The target is a methyltransferase type 11 domain-containing protein.

Target sequence: MADKEIKLDIGCGKNKKEGFIGIDIDPNSNADITASALNLPFENSSVDEIICSHLVEHFPPAELQKFFDEIYRVLKPGAKAWLKADREWSEGRLLRKDPDHKKRYSAKEIEKMVGKFSYSEVKREIYRFGWHIRNKIFIRLKK

Starting minibinder: MSRRERRLYRDRFGQILKYLKNLVDFPADEEDIRLAVEELREVLRGYREGRISREDLLEAIRERGLTEEQVMEYINNNPELREVVREFQ

Folding the sequences together gives this model.
């Protein structure tokens, strides 16, 4: 059965999305494959869909570029990737609690890294839920 | 029902609607969904208490380019949000 869809959840941690192949560098995660997001174990143009939550903010700039290049490499033409990251407001908490956080990225910085995609949309969204402000960047890519 | 209070509840509901639109494309964050659930519960309590009308809720939906059917679909696709609506009824 060579025509089954390949959908990846990159940096899935313990919360892998159902129907997706989970990828995480941490062997103690719930990932299906322990691997680096910077060197995905998939052939060129083989993947039908990618999701990725809260991984972008852990990469320094050179590695983030390589990550987007790997996403591009493995995606089939016309296939999509959906990425989500926290911004500085939420990241104040993350920076104090996550020593691996390398850089807060603006939408403009990310836009410069994804120019090779046929479609890209990078948007910052802010939600107010009572007393809480949630600040996110949403990245929509199409090869 | 005061004019200011109606506006505050409409704005609160509007934030929930904005969040629901992004859930179509992106998996829910556990922390964010819990906060959205709490906020929806508060908006529905406000409705039950007469602080915001059904017409106000429907208008907030339309202002964001949504339909009632879309909003209910988004809610029903998330068990925690669905439970809030079920509890209200």
């Amino acid at each position: 059965m060579a025509d089954k869809e390949i959908k990846l959840d990159i940096g899935c941690g313990k919360n892998k999305k159902e129907g997706f192949i989970g990828i995480d560098i941490d062997p103690n995660s719930n990932a299906d494959i322990t691997a680096s997001a910077l060197n995905l174990p998939f052939e060129n143009s083989s993947v039908d869909e990618i999701i990725c939550s809260h991984l972008v903010e852990h990469f320094p700039p050179a590695e983030l570029q390589k990550f987007f290049d790997e996403i591009y490499r493995v995606l089939k033409p016309g296939a999509k990737a959906w990425l989500k990251a926290d911004r500085e407001w939420s990241e104040g908490r993350l920076l104090r609690k996550d020593p691996d956080h390398k850089k807060r990225y603006s939408a403009k910085e990310i836009e410069k890294m994804v120019g090779k995609f046929s479609y890209s949309e990078v948007k910052r969204e802010i939600y107010r839920f009572g007393w809480h402000i949630r600040n996110k960047i949403f990245i929509r890519l199409k090869k | 029902m005061s004019r200011r209070e109606r506006r505050l509840y409409r704005d609160r509901f509007g934030q929930i609607l904005k969040y629901l639109k992004n859930l179509v494309d992106f998996p829910a964050d556990e922390e964010d969904i819990r906060l959205a659930v709490e906020e929806l519960r508060e908006v529905l309590r406000g409705y039950r208490e007469g602080r915001i009308s059904r017409e106000d809720l429907l208008e907030a939906i339309r202002e964001r380019g949504l339909t009632e059917e879309q909003v209910m679909e988004y809610i029903n696709n998330n068990p925690e949000l669905r439970e809030v609506v079920r509890e209200f009824q």

All structures and binding effects described here were computed, not measured.

Consider Phe26Trp, Asp32Ser and Ala36Leu, which together were predicted to weaken binding greatly. In the parent (the best design so far), Phe26 lay in a loop against the target's Trp82, Leu83, Phe138 and Arg140. On helix 2, Asp32 formed salt bridges with the target's Arg134 and Lys136, and Ala36 touched its Phe129. The mutant had no reliable pose, so added bulk and lost charge were both suspects.

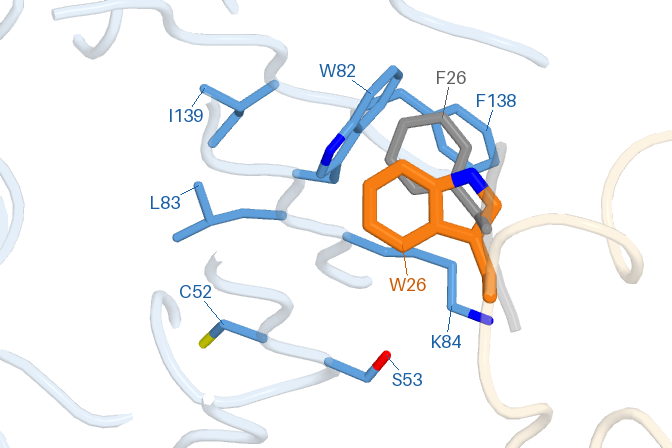
Phe26Trp near the target's Trp82, Leu83 and Phe138, with the old side chain gray, the new one orange and target residues blue. Throughout, dashed lines are the polar contacts of just the one model drawn; some don't hold up in repeat predictions, and the text doesn't count them.

As for Phe26Tyr alone, the mutant was predicted to bind more loosely. Tyr26 kept the target's Trp82 and Phe138 but lost Leu83 and Arg140, and the binder's Asn22 lost its hydrogen bond to Arg140. The added hydroxyl probably fitted poorly in this largely hydrophobic spot.

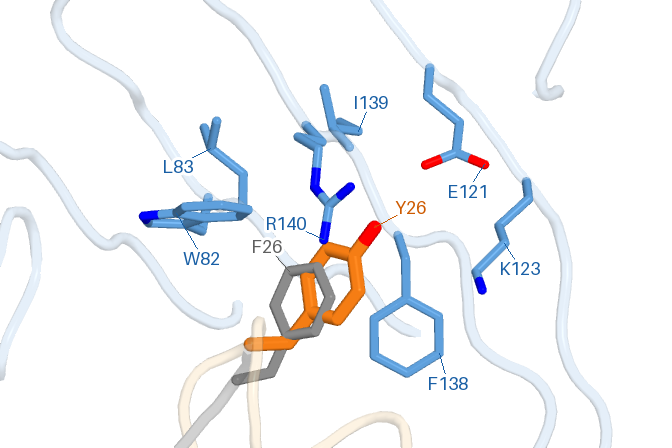
Phe26Tyr with the target's Trp82, Leu83, Phe138 and Arg140.

With Phe26Ile and Pro27Glu, predicted binding weakened sharply. Pro27 had rested on the target's Ile51, its backbone hydrogen-bonded to Lys84. Replacing a rigid proline and putting a beta-branched residue beside it may have reshaped the loop, but no dependable pose emerged to show this.

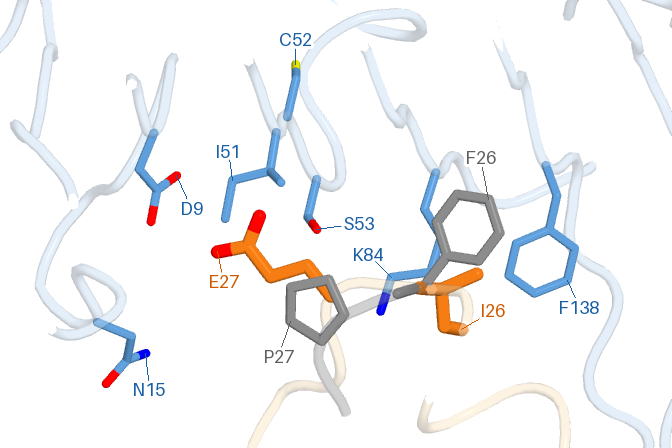
Phe26Ile and Pro27Glu, laid onto the parent's pose, near the target's Ile51, Lys84 and Phe138.

The combination of Gln15Met, Phe26Tyr and Glu39Phe was strongly unfavorable for predicted binding. Gln15 on helix 1 and Glu39 on helix 2 had hydrogen-bonded to the target's backbone at Arg128 and Gly130, respectively. Their nonpolar replacements could not do that, which may explain why this mutant, unlike Phe26Tyr alone, had no convincing pose.

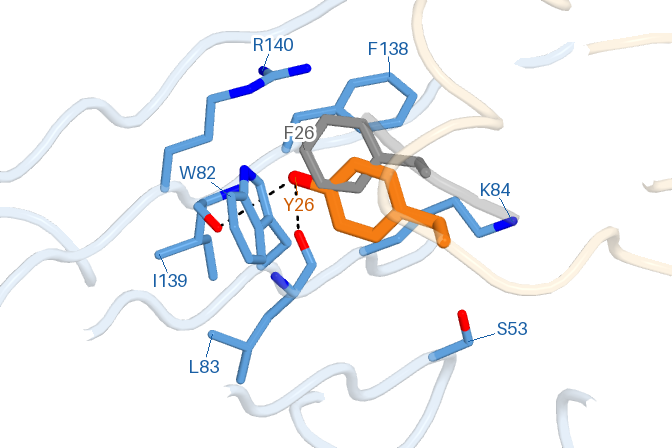
Phe26Tyr near the target's Trp82, Lys84, Phe138 and Arg140.

Next came Asp25Ser and Leu35Gln, computed to worsen binding severely. The loop's Asp25 had touched the target's Trp82 and paired with its Arg140, while Leu35 on helix 2 had nestled against its Phe129, His132 and Arg134. A polar amide plausibly suited that patch less than leucine, though the mutant's placement was too uncertain to tell.

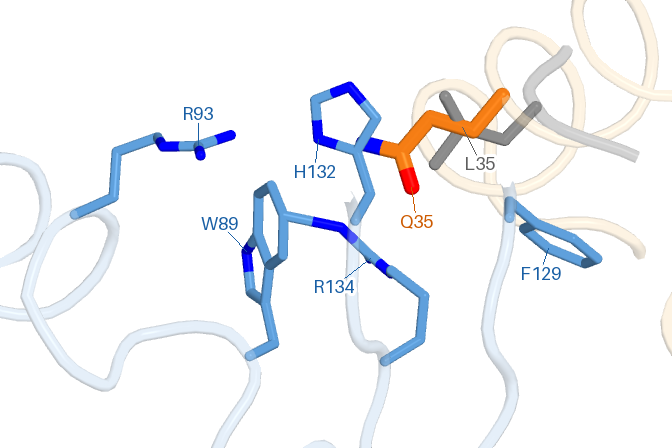
Leu35Gln beside the target's Phe129, His132 and Arg134.

Regarding Pro27Glu, Leu35Asn and Glu39Leu, the prediction was much looser binding, with no trustworthy pose. These mutations removed the loop's proline, made position 35 polar and took away the carboxylate that had reached the target's Gly130 backbone. Any of them could have been responsible.

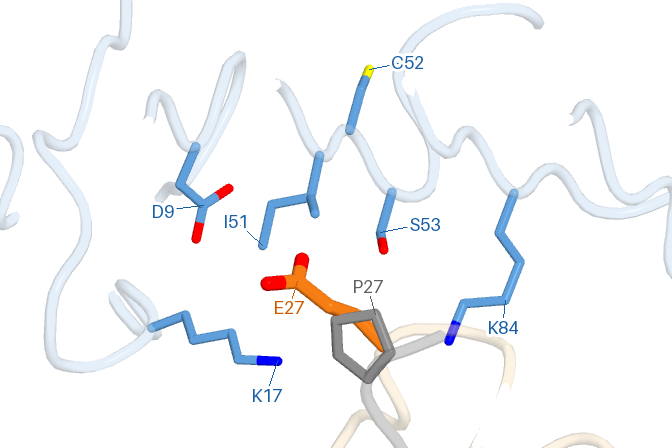
Pro27Glu, laid onto the parent's pose, near the target's Lys17, Ile51 and Lys84.

With Lys18Val, Glu31Gln and Ala36Tyr, modelled binding fell steeply. Lys18 on helix 1 had lain along the target's Tyr127 and hydrogen-bonded to its Ile126 backbone, and Glu31 on helix 2 had paired with its Arg134. Valine lacked the reach, glutamine lacked the charge, and tyrosine may have crowded the target's Phe129. No pose was firm enough to separate these ideas.

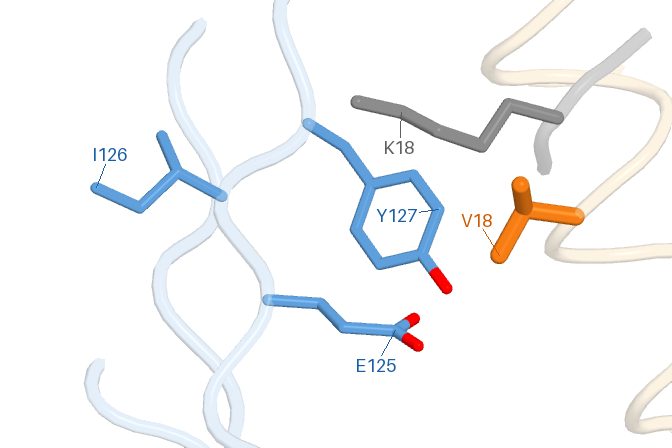
Lys18Val near the target's Glu125, Ile126 and Tyr127.

Ile16His, Tyr19Arg and Leu35Asp together were predicted to be highly unfavorable. On helix 1, Ile16 had only grazed the target's Phe129, but Tyr19 had packed against both Tyr127 and Phe129. Charges at 19 and 35 probably clashed with this aromatic surface, although the mutant could not be placed with confidence.

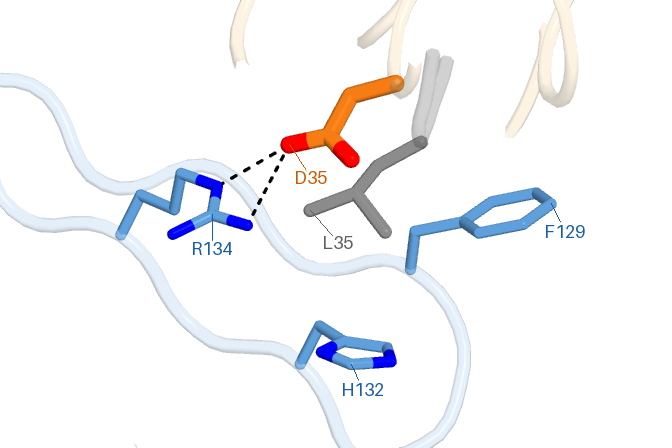
Leu35Asp near the target's Phe129, His132 and Arg134.

Take Ala28Val, Leu35Ala and Ala36Ser, which were expected to weaken binding drastically and again gave no credible pose. The loop's Ala28 had merely brushed the target's Lys84. Trimming Leu35 and making position 36 polar presumably left less hydrophobic surface against the target's Phe129.

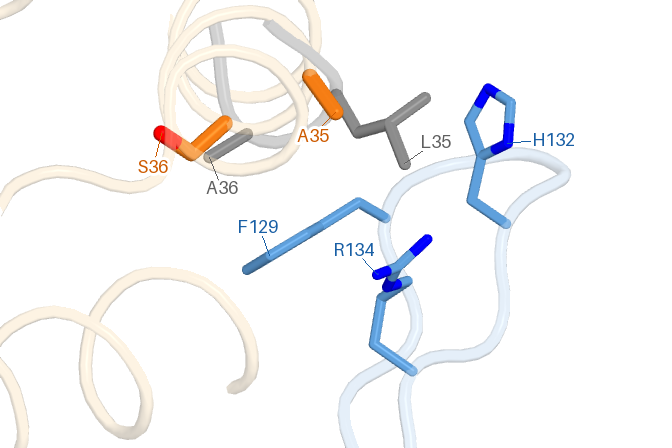
Leu35Ala and Ala36Ser near the target's Phe129, His132 and Arg134.

As for Asp29Ser, the mutant was predicted to bind less tightly. In the loop, Asp29 had hydrogen-bonded to the target's His54 and formed salt bridges with Lys84 and Lys136. Ser29 kept only packing on His54. Those lost attractions apparently outweighed any relief from repulsion by the target's nearby Asp86.

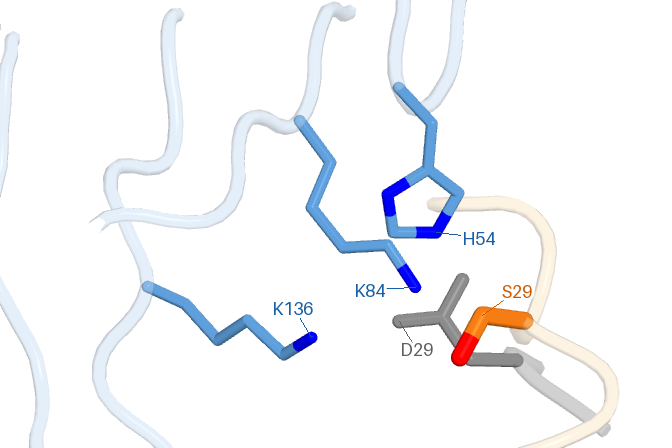
Asp29Ser with the target's His54, Lys84 and Lys136.

With Asp25Asn and Phe26Leu, predicted binding improved. Asn25 gave up the salt bridge to the target's Arg140 but stayed on Trp82, hydrogen-bonded to Glu49 and reached Lys17 through its backbone. Leu26 also left Arg140, kept Trp82, Leu83 and Phe138, and added Ile51 and Lys84. An amide should suit Glu49 better than an acid, and flexible leucine may have settled in better than a ring, but neither mutation was tested alone. This mutant became the parent.

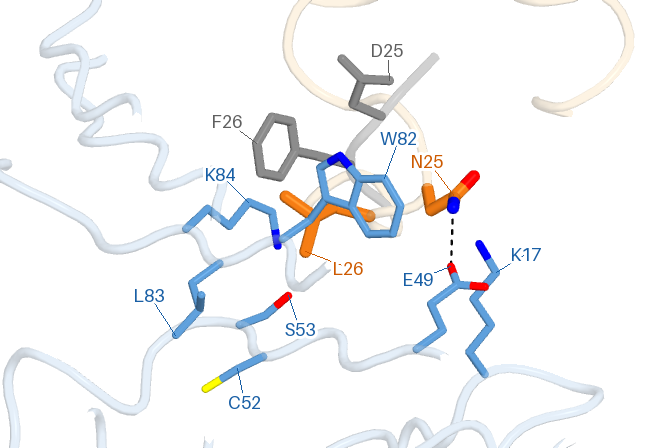
Asp25Asn and Phe26Leu with the target's Lys17, Glu49, Trp82, Leu83 and Lys84.

Asn22Asp, on helix 1, was favorable for predicted binding. Asp22 lost asparagine's hydrogen bond to the target's Lys123, kept the one to Tyr127 and its packing on Phe138, and gained a salt bridge with Arg140. The new charge seemed worth having despite the target's Glu125 close by, perhaps because Arg140 had lost its acidic partner at binder position 25. The mutation was carried forward.

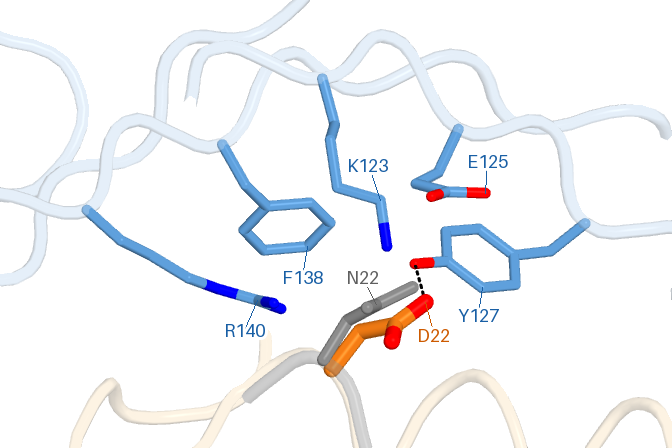
Asn22Asp with the target's Lys123, Glu125, Tyr127, Phe138 and Arg140.

Consider Arg7Glu, Asp22Asn and Leu23Asn, all on helix 1, which were predicted to worsen binding. Position 7 made no lasting target contact either way. Asn22 lost the pairing with the target's Arg140, and Asn23 replaced leucine's packing on Lys84 with a hydrogen bond. The binder's Asn25 also let go of Lys17 and Glu49. Undoing the previous mutation likely contributed.

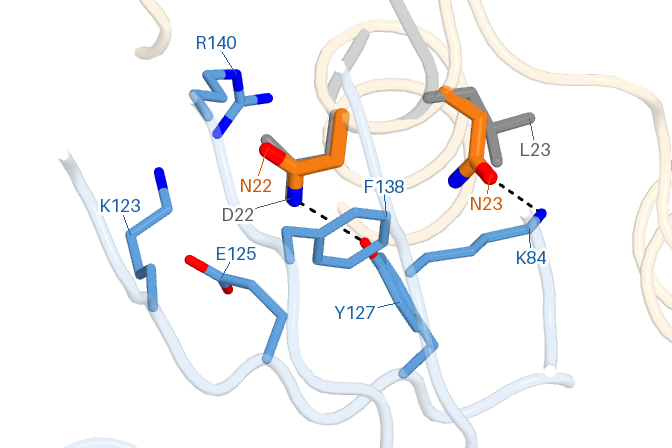
Asp22Asn and Leu23Asn with the target's Lys84, Tyr127, Phe138 and Arg140.

In the case of Tyr19Phe, the model predicted far looser binding. Phe19 still packed on the target's Tyr127 and Phe129, so its own contacts did not explain the drop. Elsewhere, the binder's Asp22 lost its salt bridge to Arg140, and Val24 and Asn25 came off the target's Trp82. The hydroxyl may have helped position the binder indirectly.

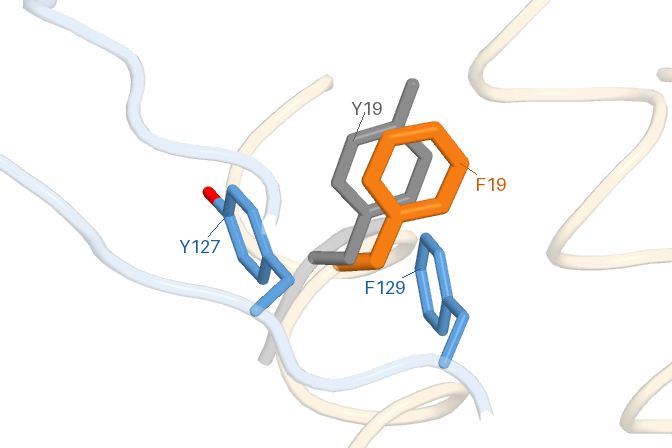
Tyr19Phe with the target's Tyr127 and Phe129.

With Asp32Glu, Glu38Arg and Tyr47Arg on helix 2, computed binding improved. Glu32 kept the salt bridges to the target's Arg134 and Lys136 and added packing on Phe129 and Lys136, though it came near Asp86 and the binder's Ala36 left Phe129. Arg38 only skimmed the target's His132, and Arg47 made no persistent contact. The longer acid was a plausible cause but was never isolated. All three mutations entered the parent.

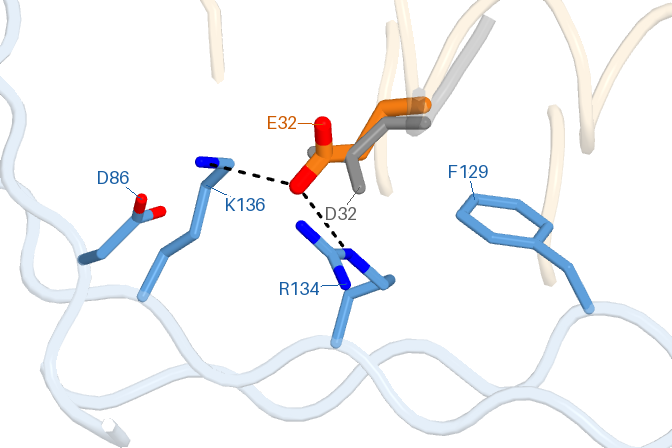
Asp32Glu with the target's Asp86, Phe129, Arg134 and Lys136.

Asp22His was predicted to be very unfavorable. His22 packed on the target's Glu125 and Phe138 but lost the hydrogen bonds to Tyr127 and Arg140. The binder's Lys18 also lost its salt bridge to Glu125, and Leu23 and Val24 slipped off Lys84 and Trp82. The ring was probably too bulky for a spot that had accepted aspartate and asparagine.

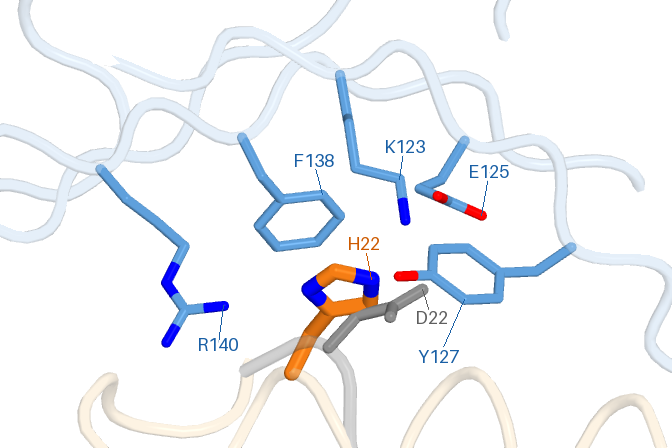
Asp22His with the target's Glu125, Tyr127, Phe138 and Arg140.

The best design carried Asn22Asp, Asp25Asn, Phe26Leu, Asp32Glu, Glu38Arg and Tyr47Arg. It was predicted to bind far better than the start, with a confidently modelled interface.

Final minibinder: MSRRERRLYRDRFGQILKYLKDLVNLPADEEEIRLAVRELREVLRGRREGRISREDLLEAIRERGLTEEQVMEYINNNPELREVVREFQ

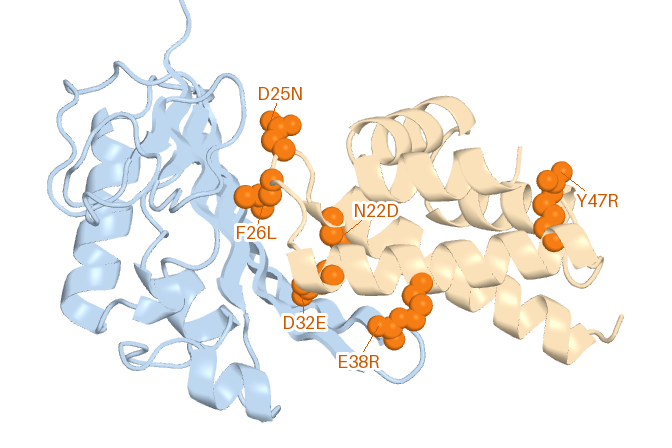
The final complex, with the target pale blue, the binder pale orange and side chains that differ from the start as orange spheres.

The predictions favored a binder that covered the target's aromatic patches and met its basic residues with acids. On helix 1, that meant tyrosine at 19 against the target's Tyr127 and Phe129, and aspartate at 22 near Tyr127 and Arg140, although that salt bridge did not persist in the final model. In the loop, they favored Asn25 toward the target's Glu49 together with Leu26 against Trp82 and Phe138, plus Asp29 between Lys84 and Lys136. On helix 2, they favored an acid at 32 for the target's Arg134 and Lys136, glutamate in the best design.

The binder's Gln15, Lys18 and Glu39 hydrogen-bonded to the target's backbone, Pro27 and Glu31 met its Lys84 and Arg134, and Leu23 and Leu35 supplied hydrophobic packing. These looked worth keeping, though they were only changed alongside other mutations. The clearest things to avoid, by prediction, were phenylalanine at 19, histidine at 22, tyrosine at 26 and serine at 29.